The binder covered a mixed surface on the DUF6985 domain-containing protein from Xanthomonas: strands bearing several glutamates, adjoining loops with exposed histidine and phenylalanine rings, and a largely nonpolar patch along a helix.

Target sequence: MNTTAQLLASLRPDEDGALWSDAVPVPWMRGTCCFILEDCDAGDIPADAASAIATFLQLDAAVFAAAAPHVFAYYKHTQALCAKYGWPSPDIASPAAIWEHVQFGSEAYLRRYRDGRLRISLECNCDWEAEHGLHLVFADDGRICKVGPFDGQLSHAAAHADPSLETVIYPT

Starting minibinder, 74 residues: MKAIEKFKKLAELVEEEFEKNGGNSKENRRLYRRMQNIINEFPKDSPEYKELEKMLEELEKKYFPKYFALYKER

The predicted pose of the binder on its target:
């Protein structure tokens, strides 16, 4: 199956000009995604977009192992705040159990980070934070580079205007 | 100012979506991302950025208190 070529051929603009693909299987999350390319022309899809998508589709279960400690840290930070303010919070026993409390999104946004490289932004739901959920950002080589509530940013450095957070996946 | 006016309209839509469907909806995340894109068009030390960030903080305090506590009260 030449999934990336078929996916790129399926791109169609929405009313704002963003290009949307058909939904394709994403094996590592056992679900489907469509891909959304902003600021691209349909007749001029850059090669690095195709490469980033292909890498993302080829990820495996190691993604969970790499991301789980950071997602769990986000949960624990939220849990501590819930306790402080008297809000209810789920009880999640370990990093390995965190994925039972995540509902992966089905829309993967390709956006350019300020270094000129593409990142893939995936907006998920989670049981411990219903207001902004779980935001997963992937570098173009498939590495997880940001975990946290959705805030519209591709890094914590950008989100907090703090360059010391450039390599931080979730600030603890 | 066209960018600030657009941001204000998006804030109204977030409020409407929140009242219709609650907080963490797919539409609210789309609206919030668009609001952040507008803020990011301005330098972070600019008066425009500070004005938009203040407006966003007021919205977050009202409708997204858990998120506000997580990132604004650390």
């Amino acid at each position: 199956m030449n999934t990336t070529a078929q996916l790129l051929a399926s791109l169609r603009p929405d009313e704002d000009g963003a290009l949307w693909s058909d939904a394709v299987p994403v094996p590592w999350m056992r679900g489907t995604c469509c891909f959304i390319l902003e600021d691209c022309d349909a007749g001029d899809i850059p090669a690095d977009a195709a490469s980033a998508i292909a890498t993302f589709l080829q990820l495996d279960a190691a993604v969970f192992a790499a991301a789980a400690p950071h997602v769990f840290a986000y949960y624990k930070h939220t849990q501590a705040l819930c306790a402080k303010y008297g809000w209810p919070s789920p009880d999640i026993a370990s990093p390995a159990a965190i994925w039972e409390h995540v509902q992966f999104g089905s829309e993967a946004y390709l956006r350019r980070y300020r270094d000129g490289r593409l990142r893939i932004s995936l907006e998920c739901n989670c049981d411990w934070e219903a207001e902004h959920g779980l935001h997963l950002v992937f570098a173009d080589d498939g590495r997880i580079c940001k975990v946290g509530p959705f805030d519209g940013q591709l890094s914590h450095a950008a989100a907090h205007a703090d360059p010391s957070l450039e390599t931080v996946i979730y600030p603890t | 100012m066209k960018a600030i006016e657009k941001f204000k309209k998006l804030a109204e839509l977030v409020e409407e979506e929140f009242e219709k469907n609650g907080g963490n909806s797919k539409e609210n995340r789309r609206l919030y991302r668009r609001m952040q894109n507008i803020i990011n068009e301005f330098p972070k030390d600019s008066p425009e950025y500070k004005e938009l960030e203040k407006m966003l903080e007021e919205l977050e305090k009202k409708y997204f208190p858990k998120y506000f506590a997580l990132y604004k009260e650390r």

All structures and effects on binding were computed from models of the complex, and none was measured. At the start, binder helix 2 lay across the target's strands and loops, while helix 4 met the loops and the helical patch. Each round mutated the best design so far, called the parent, and was compared with it. Residues belong to the binder unless marked as the target's.

Round 1 combined Arg29Tyr with Phe64His, and predicted affinity decreased. In the parent, Arg29 on helix 2 formed a salt bridge with target Glu123 and a hydrogen bond with target Asn125, while the loop residue Phe64 rested against target Glu131 and His132. The mutant could not be placed reliably, so its contacts were unknown. Either the lost charge or the more polar ring at 64 may have been responsible.

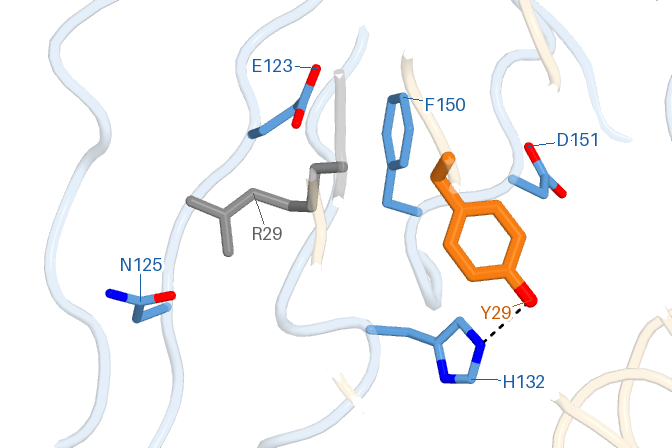
Arg29Tyr near target Glu123, Asn125 and His132, with the old side chain gray, the new one orange and target residues blue. The close-ups each come from a single predicted structure, whose polar contacts are dashed; the text goes by what most predictions agree on, which may be fewer bonds.

Round 2 tested Arg29Lys alone, which left predicted affinity about the same. Lysine kept the hydrogen bond to target Asn125 but gave up the salt bridge to target Glu123, suggesting that this bridge was dispensable. The parent was retained.

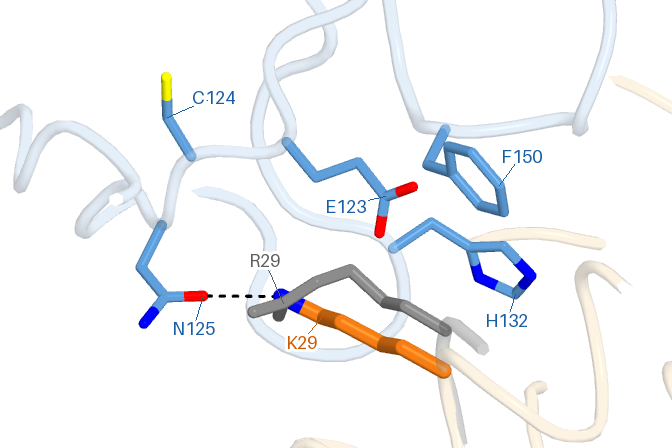
Arg29Lys beside target Glu123 and Asn125.

With Arg33Ser and Leu70Met in round 3, the design was predicted to bind worse. Arg33 on helix 2 had paired with target Glu38 and Glu123 and lain against target Tyr109 and Phe150. Leu70 on helix 4 had nestled among target Tyr74, His77, Leu81 and Pro149. No dependable binding arrangement emerged for the mutant. Short, neutral serine probably could not replace arginine among the glutamates, although methionine may also have fitted poorly.

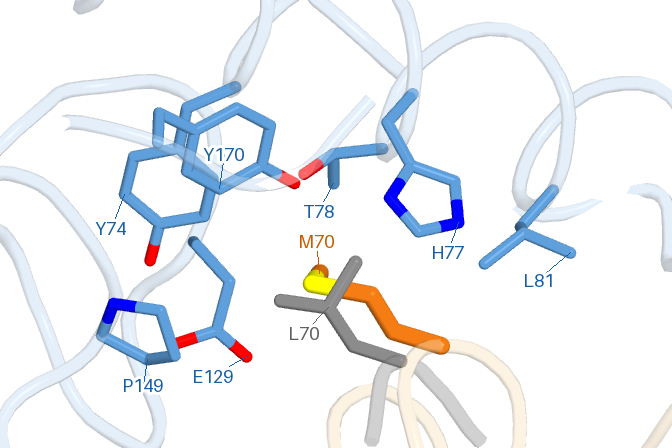
Leu70Met among target Tyr74, His77, Leu81 and Pro149.

Round 4 introduced Arg74Met at the binder's C-terminus, and predicted affinity increased. Arginine had leaned on target His160, whereas methionine settled against target Tyr170 and Pro171. A flexible, nonpolar side chain plausibly suited these rings. The mutation was carried forward.

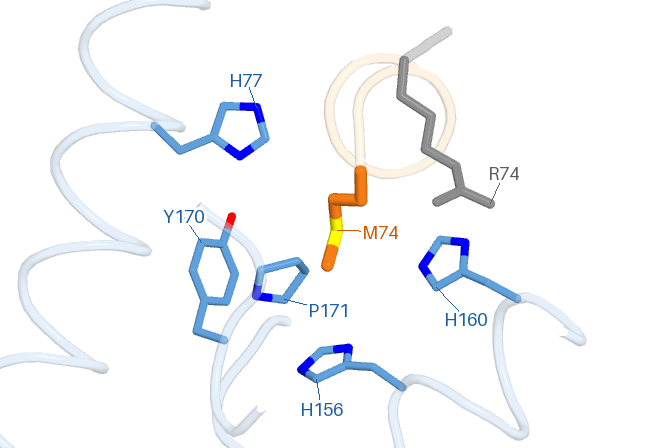
Arg74Met near target His160, Tyr170 and Pro171, with the old binder superimposed on the new pose.

In round 5, Arg34Asn, Tyr71Leu and Met74Ile together had a negative predicted effect. On helix 2, Asn34 lost the salt bridge that arginine had made with target Asp16. On helix 4, Leu71 lacked tyrosine's hydrogen bond to the backbone of target Ala159 and only grazed target His160. Ile74 touched target His160 and Pro171 but no longer the Tyr170 ring. Any of these losses could have contributed.

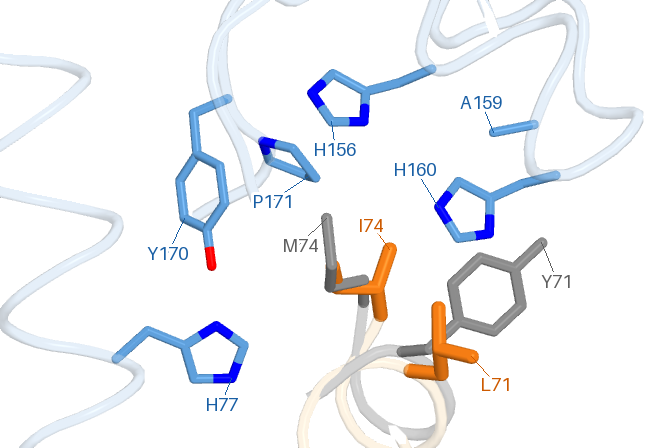
Met74Ile and Tyr71Leu with target Ala159, His160, Tyr170 and Pro171.

Round 6 made the helix 4 mutation Tyr67Phe, and the predicted effect was neutral. Phenylalanine stayed against target His132 and Pro149 and added contact with target Asp151. Its backbone, already hydrogen-bonded to target Glu131, also engaged target Glu129. The hydroxyl thus appeared unnecessary, but the parent was kept.

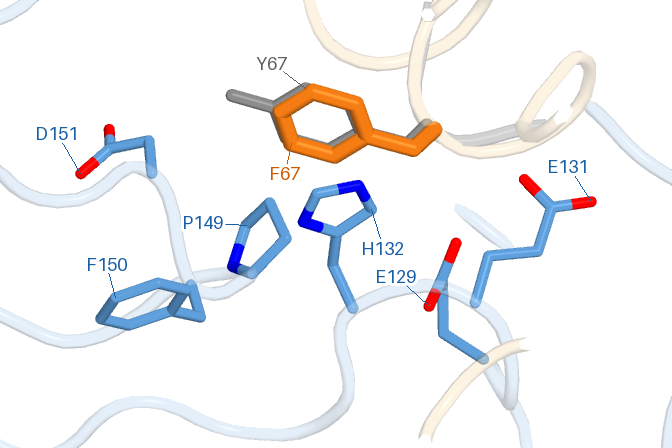
Tyr67Phe beside target Glu129, Glu131, His132 and Pro149.

Asn28Asp, Lys44Glu and Met74Arg, combined in round 7, produced little change in predicted affinity. Position 28 on helix 2 had no stable target contact in either form, and the loop residue Glu44 largely withdrew from target Ala161. Arg74 exchanged the packing on target Tyr170 and Pro171 for contact with target His77, including a hydrogen bond. Given round 4, this bond or the accompanying mutations may have offset the loss of methionine. None of the mutations was adopted.

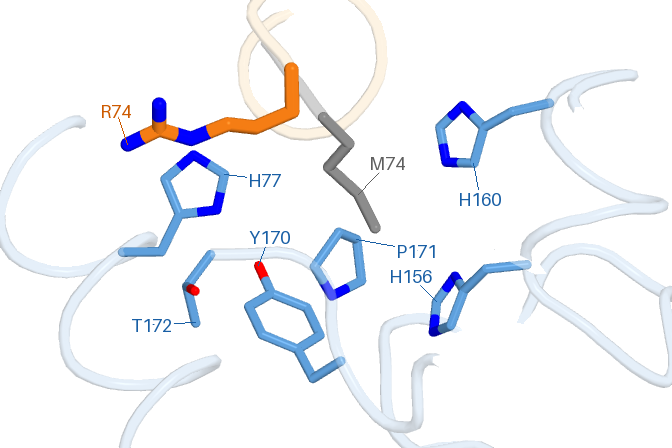
Met74Arg with target His77, Tyr170 and Pro171.

Round 8 brought together Gln36Tyr, Lys44Arg and Tyr67Phe, and the design was predicted to bind better. On helix 2, Tyr36 traded glutamine's hydrogen bond to the backbone of target Asp151 for packing along target Phe150, Asp151 and Gly152. Arg44 kept the contact with target Ala161 and added hydrogen bonds to the backbone of target Ala158 and Ala159, a role that suits a guanidinium group. Phe67 behaved much as in round 6. Because it had been neutral alone, the gain probably came from position 36, 44 or both. All three mutations entered the parent.

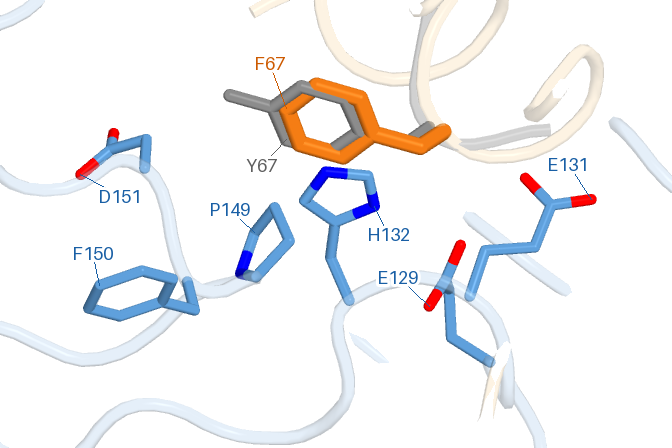
Tyr67Phe among target Glu131, His132, Pro149 and Phe150.

After Arg44Gly and Lys66Pro in round 9, the design was far less likely to bind, by the model. Lys66 on helix 4 had lain along target Cys82, Trp87 and Glu129, with its backbone hydrogen-bonded to target Glu131. Proline has no amide hydrogen and may have disrupted that bond or the local helix, while glycine removed the side chain that had reached target Ala158 and Ala159. The mutant's placement was too uncertain to confirm either explanation.

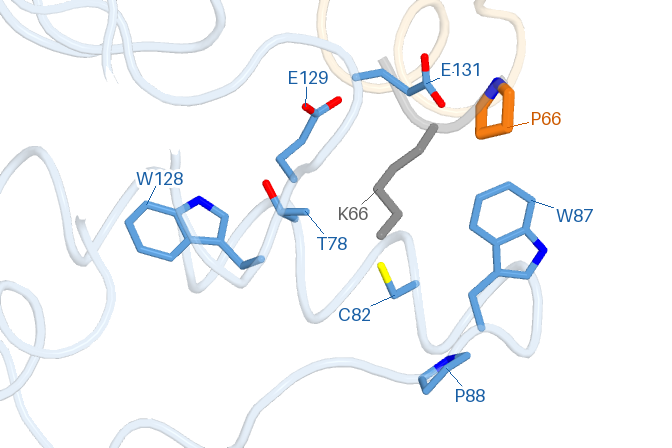
Lys66Pro near target Cys82, Trp87, Glu129 and Glu131.

Round 10 tested Lys66Leu, and the design was predicted to bind about as well as the parent. Leucine preserved the backbone bond to target Glu131 and lysine's packing partners, and also touched target Thr78. The site therefore seemed to use lysine's hydrocarbon stem and backbone more than its charge. Lys66 remained in the parent.

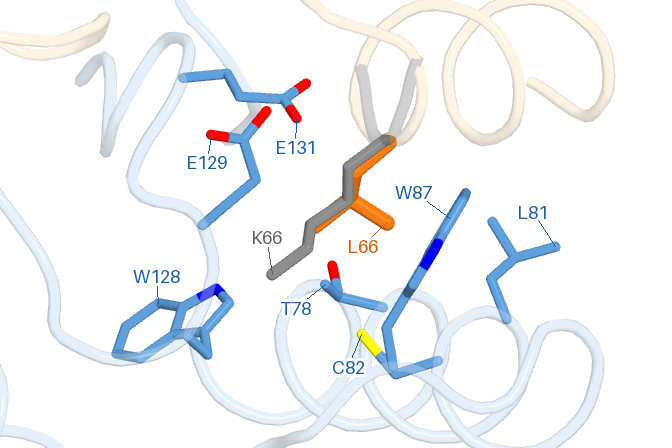
Lys66Leu beside target Thr78, Cys82 and Trp87.

Round 11 placed Lys66Arg, Ala69Phe and Leu70Gln in helix 4, and predicted affinity decreased sharply. Arg66 held the backbone bond and stayed on target Trp87 but left target Cys82 and Glu129. Phe69, like alanine, only brushed the target. Gln70 gained a hydrogen bond to target Thr78 and lost contact with target Pro149. A polar amide in leucine's largely nonpolar niche was a plausible cause, though its effect was not isolated.

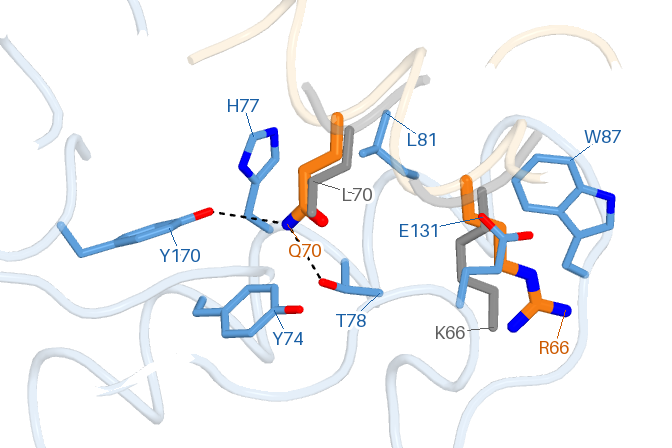
Leu70Gln and Lys66Arg with target Tyr74, Thr78, Leu81 and Trp87.

For Arg33Glu and Arg44Gln in round 12, the predicted effect was negative. In this parent, Arg33 formed salt bridges with target Glu107 and Glu123. Glu33 found a partner in target Arg111 but sat close to target Glu38 and Glu123, where repulsion may have outweighed that pairing. Gln44 also lost arginine's hydrogen bonds to the target backbone, so the cost could have been shared.

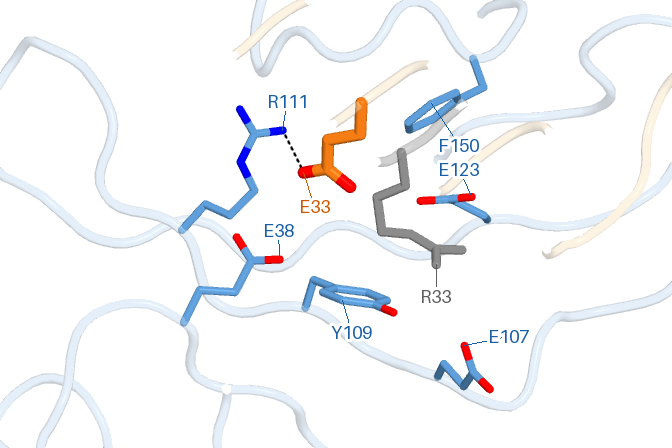
Arg33Glu among target Glu38, Glu107, Arg111 and Glu123.

Round 13 combined Arg33Ala, Asn37Phe and Phe64Gln, making the design less likely to bind, by the model. Ala33 kept only the contact with target Phe150. Farther along helix 2, Phe37 replaced a hydrogen bond to target Glu38 with packing against target Glu38, Tyr109 and Arg111. Gln64 remained against target Glu131 and His132 and added hydrogen bonds to them. These gains may have been too small to repay the loss of Arg33's salt bridges.

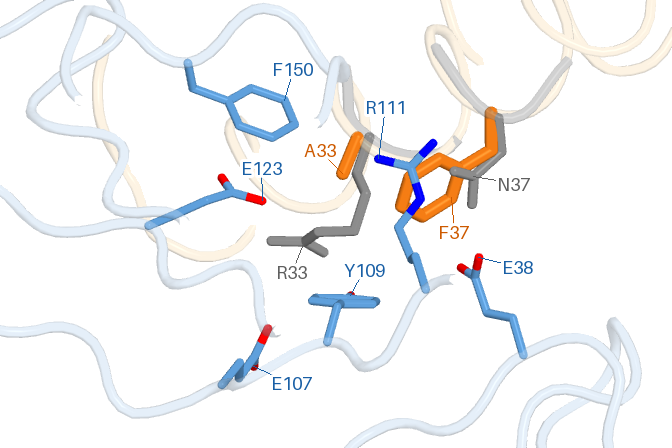
Arg33Ala and Asn37Phe near target Glu38, Tyr109, Arg111 and Phe150.

Round 14 paired Tyr32Glu with Tyr71Met, and predicted affinity increased greatly. On helix 2, Glu32 kept tyrosine's contact with target His132 and added a hydrogen bond, a natural match of carboxylate and imidazole. Met71 stayed against target Asp151 but lost the hydrogen bond to it and the contact with target His160. Elsewhere, Lys6 gained a salt bridge with target Asp16, and Lys26 and Arg33 gained hydrogen bonds to target Ser106 and Ser121, respectively. The bond from Glu32 may have helped, but the contacts did not fully explain so large a gain. Both mutations were carried forward.

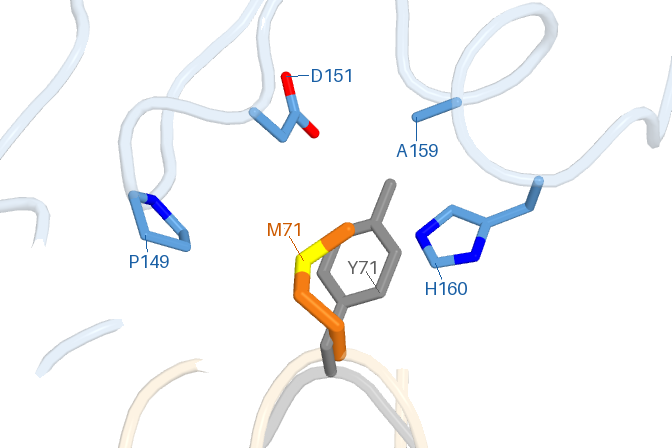
Tyr71Met beside target Asp151 and His160.

In round 15, Glu32Ile, Phe64Val and Glu73Lys had a strongly negative predicted effect. Ile32 lost the bond to target His132 and lay against target Phe150 instead. Val64 kept phenylalanine's partners with a smaller side chain. On helix 4, Lys73 gave up glutamate's salt bridge with target Lys84. The lost polar pairings at 32 and 73 offered the likeliest explanation.

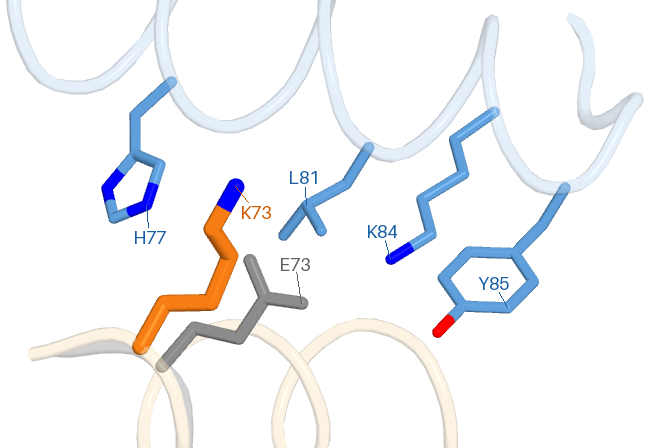
Glu73Lys with target His77, Leu81, Lys84 and Tyr85.

The best design was that of round 14, which carried Tyr32Glu, Gln36Tyr, Lys44Arg, Tyr67Phe, Tyr71Met and Arg74Met. It was predicted to bind far better than the starting design, and its interface was modelled with confidence.

Final sequence: MKAIEKFKKLAELVEEEFEKNGGNSKENRRLERRMYNIINEFPRDSPEYKELEKMLEELEKKYFPKFFALMKEM

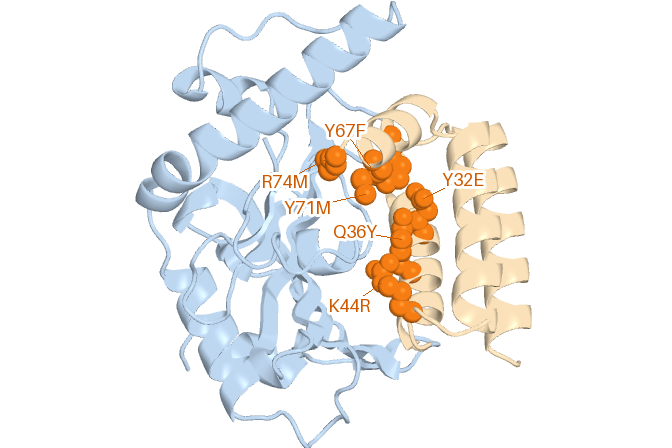
The whole final complex, with the target pale blue, the binder pale orange and side chains that differ from the start as orange spheres.

On helix 2, the predictions favored arginine at 33 facing the target's acidic strands, either arginine or lysine at 29 near target Asn125, glutamate at 32 beside target His132, and tyrosine at 36 along the target's Phe150 loop. In the following loop, they favored arginine at 44 within reach of the target backbone. Around helix 4 they favored mostly nonpolar side chains: phenylalanine at 64, lysine or leucine at 66, an aromatic ring at 67, leucine at 70 and methionine at 71 and 74, with glutamate at 73 opposite target Lys84. Only Met74 improved the prediction as a single mutation, and most other preferences rested on combined changes. With that caveat, the predictions argued against removing or reversing the charge at 33, placing proline at 66 or a polar residue at 70, shrinking Phe64, and breaking the polar pairings at 32, 34, 44 and 73.